Side-chain substitutions in a minibinder against an acetyltransferase

The target is ribosomal protein S18-alanine N-acetyltransferase from Succinimonas.

Target sequence: MHTVREFDFEKDQERFFNRIVWIENSCYRFPWARQVIQETLEPSPVRKCFLLLEDDSLSGISFYDTVLDEASLNKLSIIPERQGHGLGGILLREGMRILREKYGVARFFLDVRESNVPARRLYVSQGFTECGIRKNYYHAPQGYENAILMERIFPDEHDG

Starting binder sequence: SYRDYAASLSSYDGVPYPDDAEGHLERLLDEKDHIVRRILRKMRERGDEDREELEKQLDDVIEFYKRRIRRLLAQHEAELEALD

The predicted pose of the binder on its target:
């Protein structure tokens, strides 16, 4: 059973904080520090965070920043042992649905490492298209790596 | 593929910040600057449309980061004073 819902600081912080730190350290070469994670989870005028739960276990987390009708996906993580099972798509699709329905978001943006083929395939499968390149944007073992800019734009009655 | 890797803005994925008070301050300033630039760009795109909402969001973001920076300074006063 998969459930995707928005993180609620007062309900979820104590229960999930250490697990979220573990997910970050398990998924990334340059993980966010513990203090940064704590600050990111605190109530914010722009940040939205979504949890992917399998029954009662946290298997994934995503973070967005919102400005009016736009959201930028900052991070989407699935625990390593659950990767490759479609959970990234579920978390992304449901997070976008909630942002659209609750917060009026219509335009989604992200940057992804050019070499991150699995992530790029995930985003294409969820309707994102490439819209630009930022040269030498990410650190890499042999210098720098480009970022591929991607977007998904939903029809809006006022804008479109 | 079995991997669901994060995509993120450069401030979170592309440039690690030192795990000390100076690094935390740098990250907060970069986050604020990034978000403020997005709001200002949206204001230019929308002209008068949504102006009040965007101005309020801009004020809220500035106040939010001011509080976060003040909290950081209070927690690490000696460390950050050494950055002079």
């Amino acid at each position: 059973m998969h459930t995707v819902r928005e993180f609620d600081f007062e309900k979820d912080q104590e229960r999930f904080f250490n697990r979220i730190v573990w997910i970050e350290n398990s998924c990334y070469r340059f993980p966010w520090a513990r203090q940064v994670i704590q600050e990111t989870l605190e109530p914010s005028p722009v940040r939205k965070c979504f949890l992917l739960l399998e029954d009662d276990s946290l298997s994934g987390i995503s973070f967005y920043d919102t400005v009016l009708d736009e959201a930028s996906l900052n991070k989407l993580s699935i625990i390593p042992e659950r990767q490759g099972h479609g959970l990234g798509g579920i978390l992304l699709r449901e997070g976008m649905r909630i942002l659209r329905e609750k917060y009026g978001v219509a335009r989604f943006f992200l940057d992804v490492r050019e070499s991150n083929v699995p992530a790029r395939r995930l985003y294409v499968s969820q309707g994102f298209t490439e819209c630009g390149i930022r040269k030498n944007y990410y650190h890499a073992p042999q210098g720098y790596e480009n970022a591929i800019l991607m977007e998904r734009i939903f029809p809006d009655e006022h804008d479109g | 593929s079995y991997r669901d890797y994060a995509a993120s803005l450069s401030s979170y994925d592309g440039v690690p910040y030192p795990d000390d008070a100076e690094g935390h301050l740098e990250r907060l300033l970069d986050e604020k600057d990034h978000i403020v630039r997005r709001i200002l760009r949206k204001m230019r795109e929308r002209g008068d449309e949504d102006r009040e909402e965007l101005e309020k969001q801009l004020d809220d973001v500035i106040e939010f980061y001011k509080r976060r920076i003040r909290r950081l300074l209070a927690q690490h006063e000696a460390e950050l004073e050494a950055l002079d």

All structures and binding effects here are computed predictions, not laboratory measurements.

The starting binder is the first template, meaning the best design so far. Its loop residues Tyr2 and Asp4 make little or no contact, while Arg38 in helix 1 lies against target Val67 and hydrogen-bonds to Ser72. Is Y2L/D4Q/R38N enhancing, neutral or detrimental for affinity?

Prediction: Detrimental. The binder shifts, and Asn38 only grazes Val67. The shorter side chain may lack the reach this site needs, though the loop substitutions could also contribute.

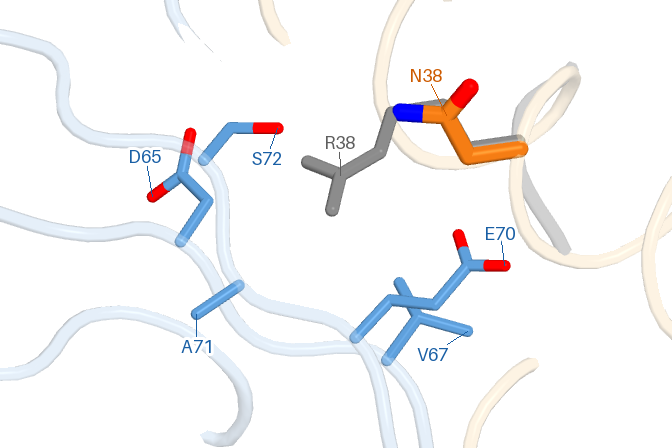
R38N near target Val67 and Ser72, with the old side chain gray, the new one orange and target residues blue. In every panel, a dashed line is a polar contact in that particular model; the text goes by what most predictions agree on, which may be fewer bonds.

In binder helix 2, Glu53 and Leu54 rest against target Leu68, and Arg71 forms a salt bridge with target Glu42. What does E53D/L54A/R71H do to binding?

Prediction: It weakens binding. Ala54 still meets Leu68, but Asp53 hardly does, and His71 loses the salt bridge. Thinner coverage of the hydrophobic Leu68 may be part of the cost.

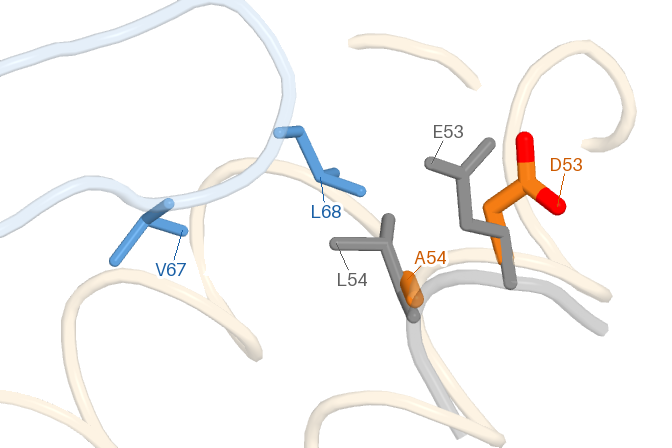
L54A and E53D beside target Val67 and Leu68.

Binder Ala7, in the N-terminal loop, makes a backbone hydrogen bond to target Tyr123. How would A7V change the interaction?

Prediction: It likely wouldn't change it. Val7 lies against target Leu73, Asn74, Leu110 and Asp111, and its backbone now bonds to that of Asn74. The loop seems to trade one arrangement for an equivalent one, and the template stays.

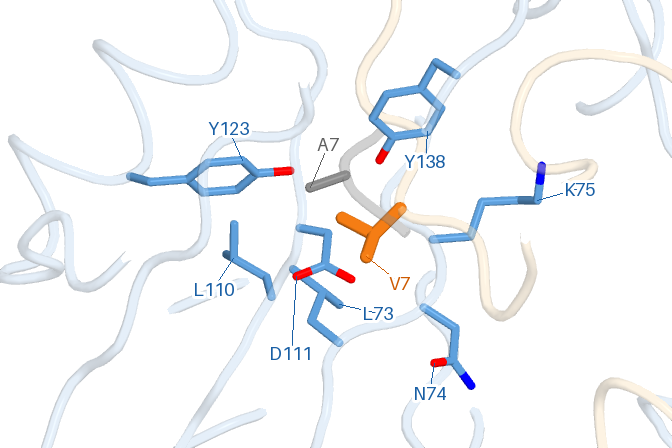
A7V with target Leu73, Asn74, Leu110, Asp111 and Tyr123.

In helix 1, binder Arg27 contacts target Trp32 and Val36, while Glu31 has no stable partner. Asp60 in helix 2 brushes target Pro45. Is R27Y/E31W/D60F predicted to improve on the template?

Prediction: No, a large step backward. Trp31 reaches target Asp65 and Asn74, and Phe60 covers Ser44, Pro45 and Val46, but Tyr27 finds no partner. The binder moves, its His24, Ile35 and Phe64 all losing contacts, so the new rings may displace packing that already works.

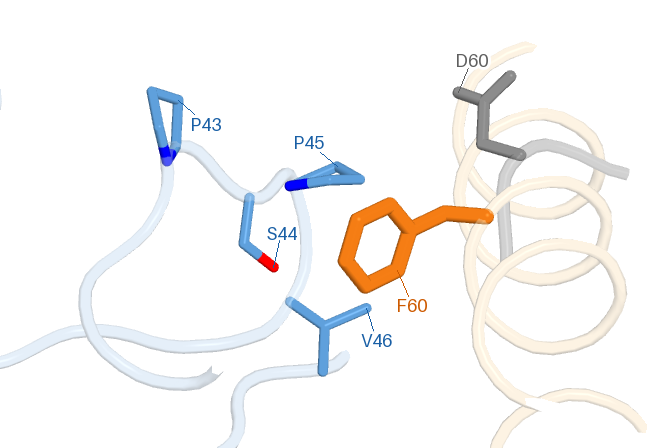
D60F beside target Ser44, Pro45 and Val46.

Binder Arg3 only skims target Gln83, Gly84 and Pro118, while loop residue Asp50 and nearby Leu54 both touch target Leu68. How would you classify R3K/D50E/L54F?

Prediction: Detrimental. In a shifted pose, Lys3 meets target Cys27 and Phe54 keeps Leu68, but Glu50 lets go. Binder Asp13 also loses its salt bridge to target Arg113. No single cause stands out.

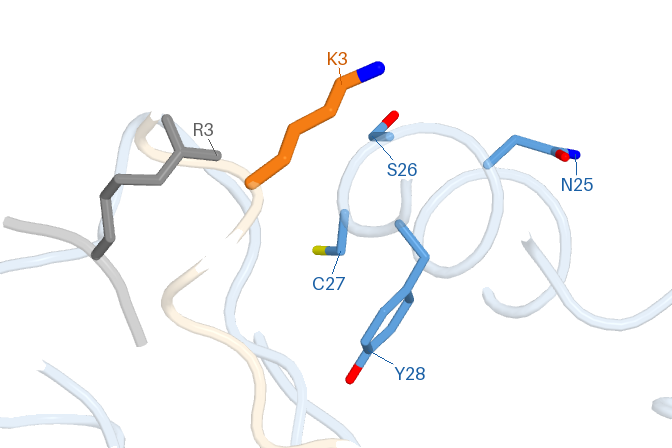
R3K near target Cys27 and Tyr28, with the old binder laid onto the new pose.

Binder Val15 is a loop residue with no lasting contact, Arg27 meets target Trp32 and Val36, and Phe64 in helix 2 covers target Ser44 and Pro45. What does V15P/R27K/F64I do to binding?

Prediction: It weakens binding greatly. Pro15 reaches target His139 and Lys27 keeps the arginine's partners, but Ile64 retains only Pro45 and the binder moves. A branched side chain may fit poorly there, or proline may constrain the loop unfavorably.

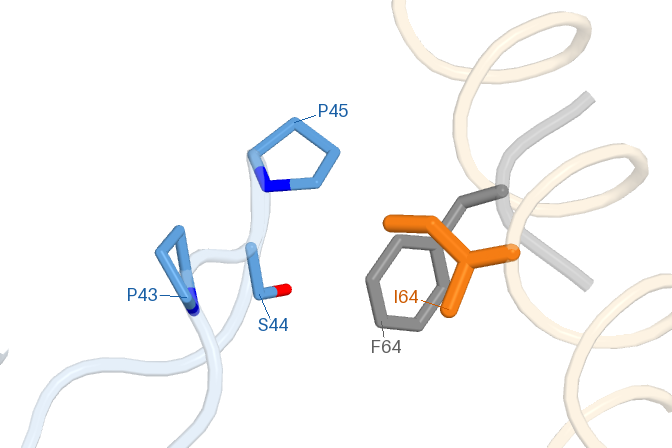
F64I beside target Pro43, Ser44 and Pro45.

Binder Gly14 brushes target His139 from the loop. In helix 2, Glu53 touches target Leu68, and Gln57 hydrogen-bonds to the backbone of target Thr66. How would G14K/E53R/Q57L change the interaction?

Prediction: It would strengthen it, and this candidate becomes the template. Lys14 lies along target Tyr137 and bonds backbone to backbone with His139, while Arg53 stays on Leu68. Leu57 trades a hydrogen bond for packing against Pro45 and Val67, which plausibly suits these nonpolar neighbors. Binder Leu9 also gains target Tyr28 and Tyr138, so the credit cannot be assigned to one substitution.

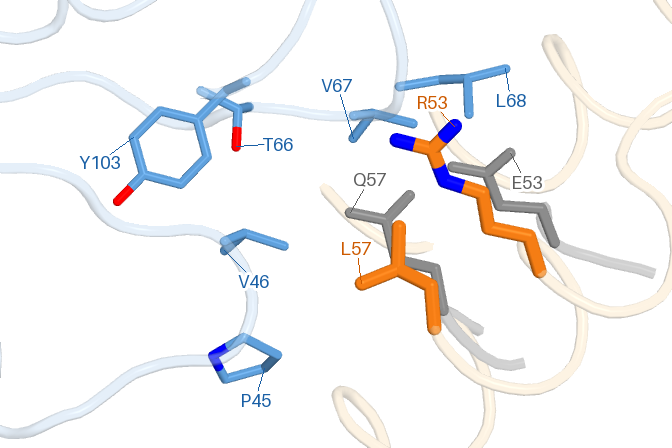
Q57L and E53R with target Pro45, Thr66, Val67 and Leu68.

In the new template, loop residue Pro16 sits against target Phe30 and His139, Arg27 against Val36, and Leu54 against Leu68. Would P16E/R27Q/L54Y be an improvement?

Prediction: No, a major step backward. Tyr54 keeps Leu68, but Glu16 only grazes target Trp32 and Gln27 loses contact. The binder shifts, and its Leu9 leaves Tyr28 and Tyr138. Replacing a rigid, nonpolar proline with a charged residue may unsettle the loop.

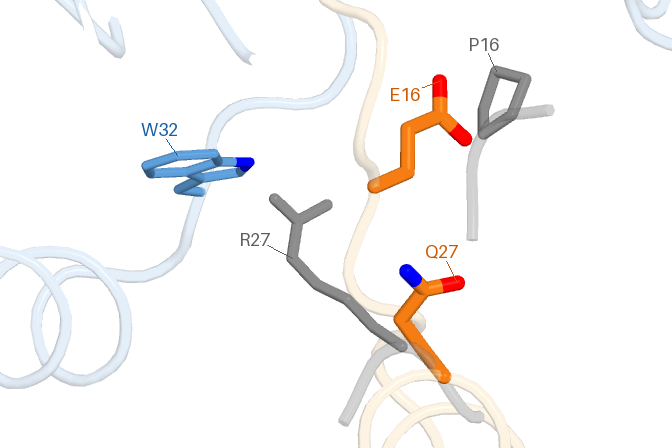
P16E and R27Q with target Trp32, the old binder laid onto the new pose.

Binder Ser8 touches target Val112 and hydrogen-bonds to Leu73 and Tyr123, Ser10 pairs its backbone with that of target Asn74, and Asp50 meets Leu68. Is S8E/S10T/D50S enhancing, neutral or detrimental?

Prediction: Neutral, so the template stays. Glu8 contacts target Tyr28 and hydrogen-bonds to Asn116, perhaps offsetting the contacts lost at binder Thr10 and Leu9. Ser50 still reaches Leu68, suggesting that a negative charge is unnecessary there.

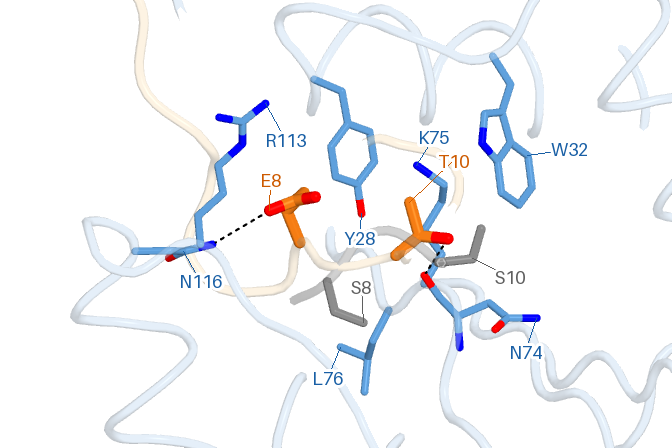
S8E and S10T near target Tyr28, Asn74 and Asn116, with the old binder laid onto the new pose.

Binder Ser8 again starts beside target Leu73, Val112 and Tyr123. Further along the loop, Asp13 hydrogen-bonds to target Trp32 and Asp19 brushes Ala33. What does S8L/D13W/D19V do to binding?

Prediction: It weakens binding. Trp13 rests against Trp32, but Leu8 and Val19 find no partners, the binder shifts, and its Leu9 loses Tyr28 and Tyr138. Added hydrophobic surface probably offers little unless it is buried.

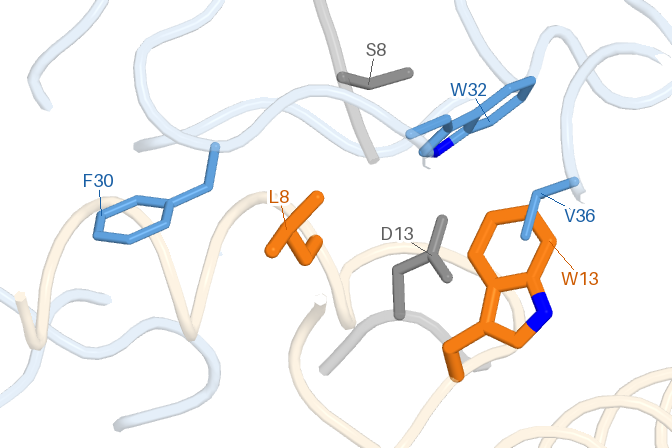
S8L and D13W with target Phe30, Trp32 and Val36, the old binder laid onto the new pose.

Binder Ser8 has those same partners, Phe64 covers target Ser44 and Pro45, and Arg71 forms salt bridges with target Glu39 and Glu42. How would S8V/F64M/R71V change the interaction?

Prediction: It likely wouldn't change it, and the template stays. Val8 finds target Cys27 and Gln83, while flexible Met64 preserves the phenylalanine's contacts. Val71 gives up the salt bridges, which therefore seem dispensable, unless the other substitutions compensate.

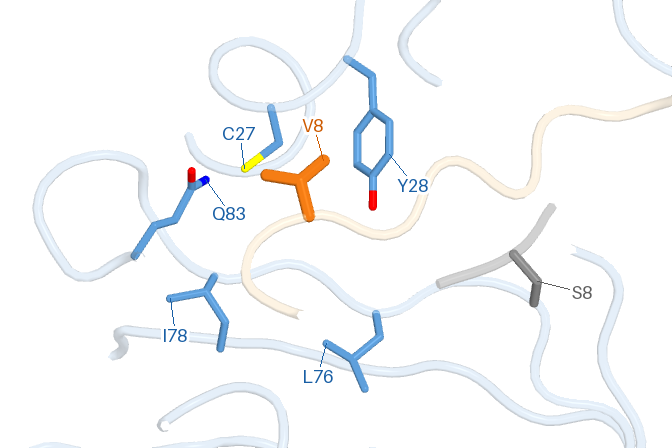
S8V near target Cys27, Tyr28 and Gln83.

Binder Ala6 lightly touches target Leu76, Ser77, Asn116 and Ala119. Glu45 in helix 1 forms a salt bridge with target Arg107 but lies near the like-charged Glu70, and Asp50 meets Leu68. Does A6I/E45I/D50S improve on the template?

Prediction: No, a large step backward. The binder cannot be placed reliably, so there are no new contacts to interpret. Since D50S was tolerated in another combination, suspicion falls more on bulk at position 6 or the lost charge at 45.

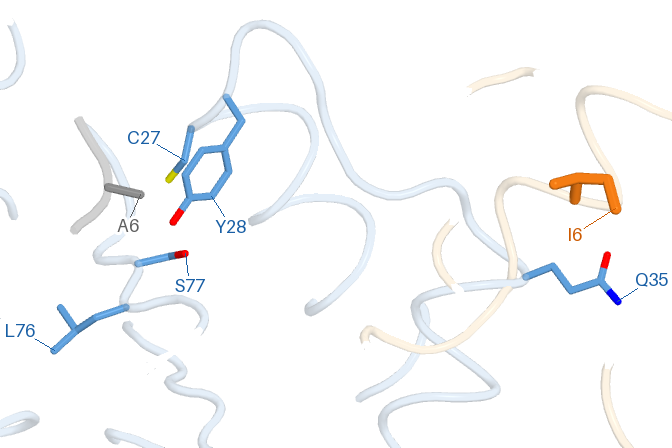
A6I near target Leu76 and Ser77, with the variant laid onto the template's pose.

Binder Arg38 lies against target Val67 and hydrogen-bonds to Ser72 and the backbone of Asp65. How would you classify R38M?

Prediction: Neutral, and it is not carried forward. Met38 fits against the same target residues without the hydrogen bonds. Packing by a long side chain can apparently stand in for arginine's charge and polar contacts.

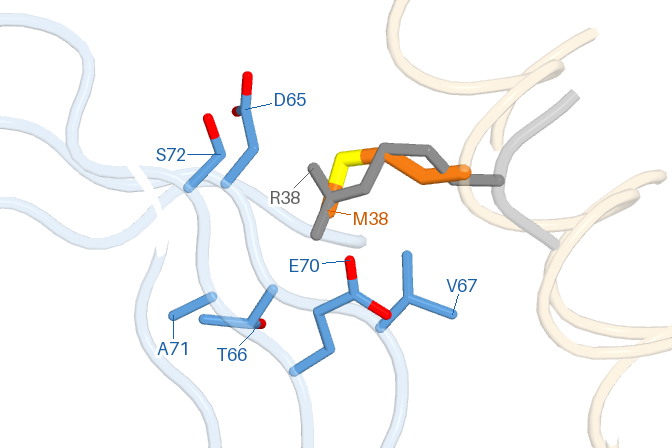
R38M with target Asp65, Val67 and Ser72.

The template thus retains Arg38, in contact with target Asp65, Val67 and Ser72. What does R38W do to binding?

Prediction: It strengthens binding, and this candidate becomes the template. Trp38 spreads across target Asp65, Thr66, Val67, Glu70, Ala71 and Ser72, and hydrogen-bonds to Glu70. Binder Lys42 also gains Val67, although Lys14 loses its backbone bond to His139. Here the gain belongs to a single substitution. The broad indole ring probably covers these strands better than arginine or methionine while still supplying a hydrogen-bond donor.

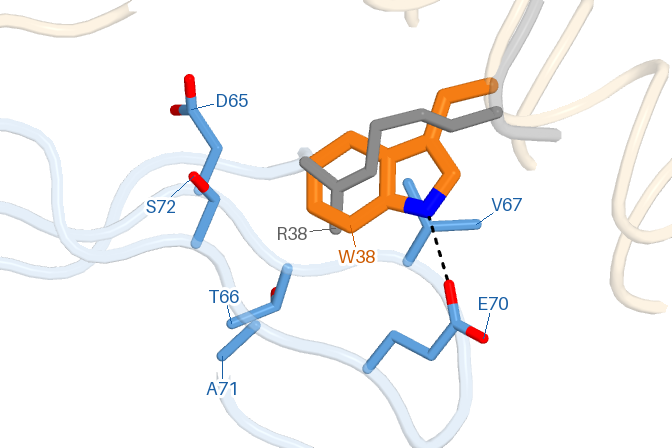
R38W with target Asp65, Thr66, Val67, Glu70, Ala71 and Ser72.

In this template's loop, Ala6 brushes target Leu76 and Ala119, Ala7 brushes Leu76 and Asn116, and Asp13 brushes Trp32. How would A6P/A7F/D13P change the interaction?

Prediction: It likely wouldn't change it, so the template stays. The pose moves and none of the new residues holds a contact, but the old contacts were probably too light to be missed.

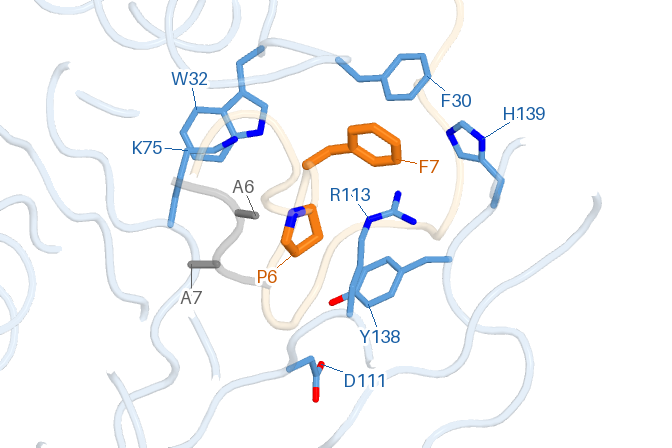
A7F and A6P with target Trp32, Asp111 and Tyr138, the old binder laid onto the new pose.

The best design overall carries G14K/R38W/E53R/Q57L. It is predicted to bind better than the starting binder, and its interface is modelled with confidence.

Final binder sequence: SYRDYAASLSSYDKVPYPDDAEGHLERLLDEKDHIVRWILRKMRERGDEDRERLEKLLDDVIEFYKRRIRRLLAQHEAELEALD

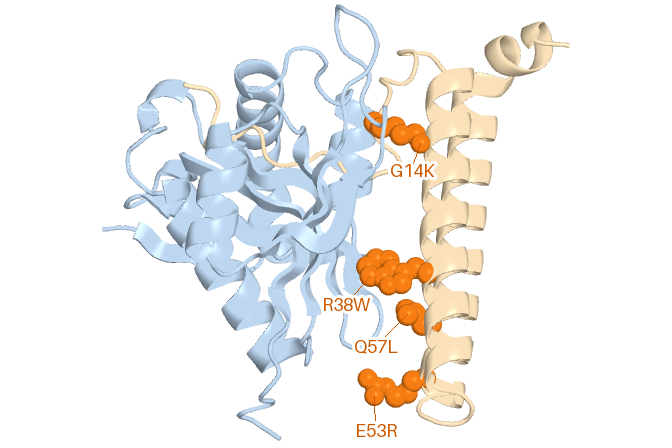
The final complex, with the target pale blue, the binder pale orange and the substituted side chains as orange spheres.

The predictions favor broad coverage of the target from Asp65 to Ser72, best supplied among the residues tried by tryptophan at binder position 38. Around it, binder Ile35, Ile39, Leu54 and Leu57 provide nonpolar contact with target Pro45, Val46, Val67 and Leu68. Position 64 appears to suit phenylalanine or methionine against target Ser44 and Pro45. Binder Lys42 and Arg46 bring positive charge to target Asp69 and Glu70, and Arg68 and Arg71 do so at Glu42, though Arg71 seems replaceable. In the binder's loop, Ser10, Lys14 and Pro16 meet target Asn74, Tyr137 and Phe30 respectively.

The predictions give no reason to keep remodelling the loop at positions 6 to 8. They also suggest caution over shortening residue 38, adding several aromatic rings at once, or replacing binder Pro16, Arg27, Glu45 or Leu54, although each of these warnings rests on candidates with several substitutions.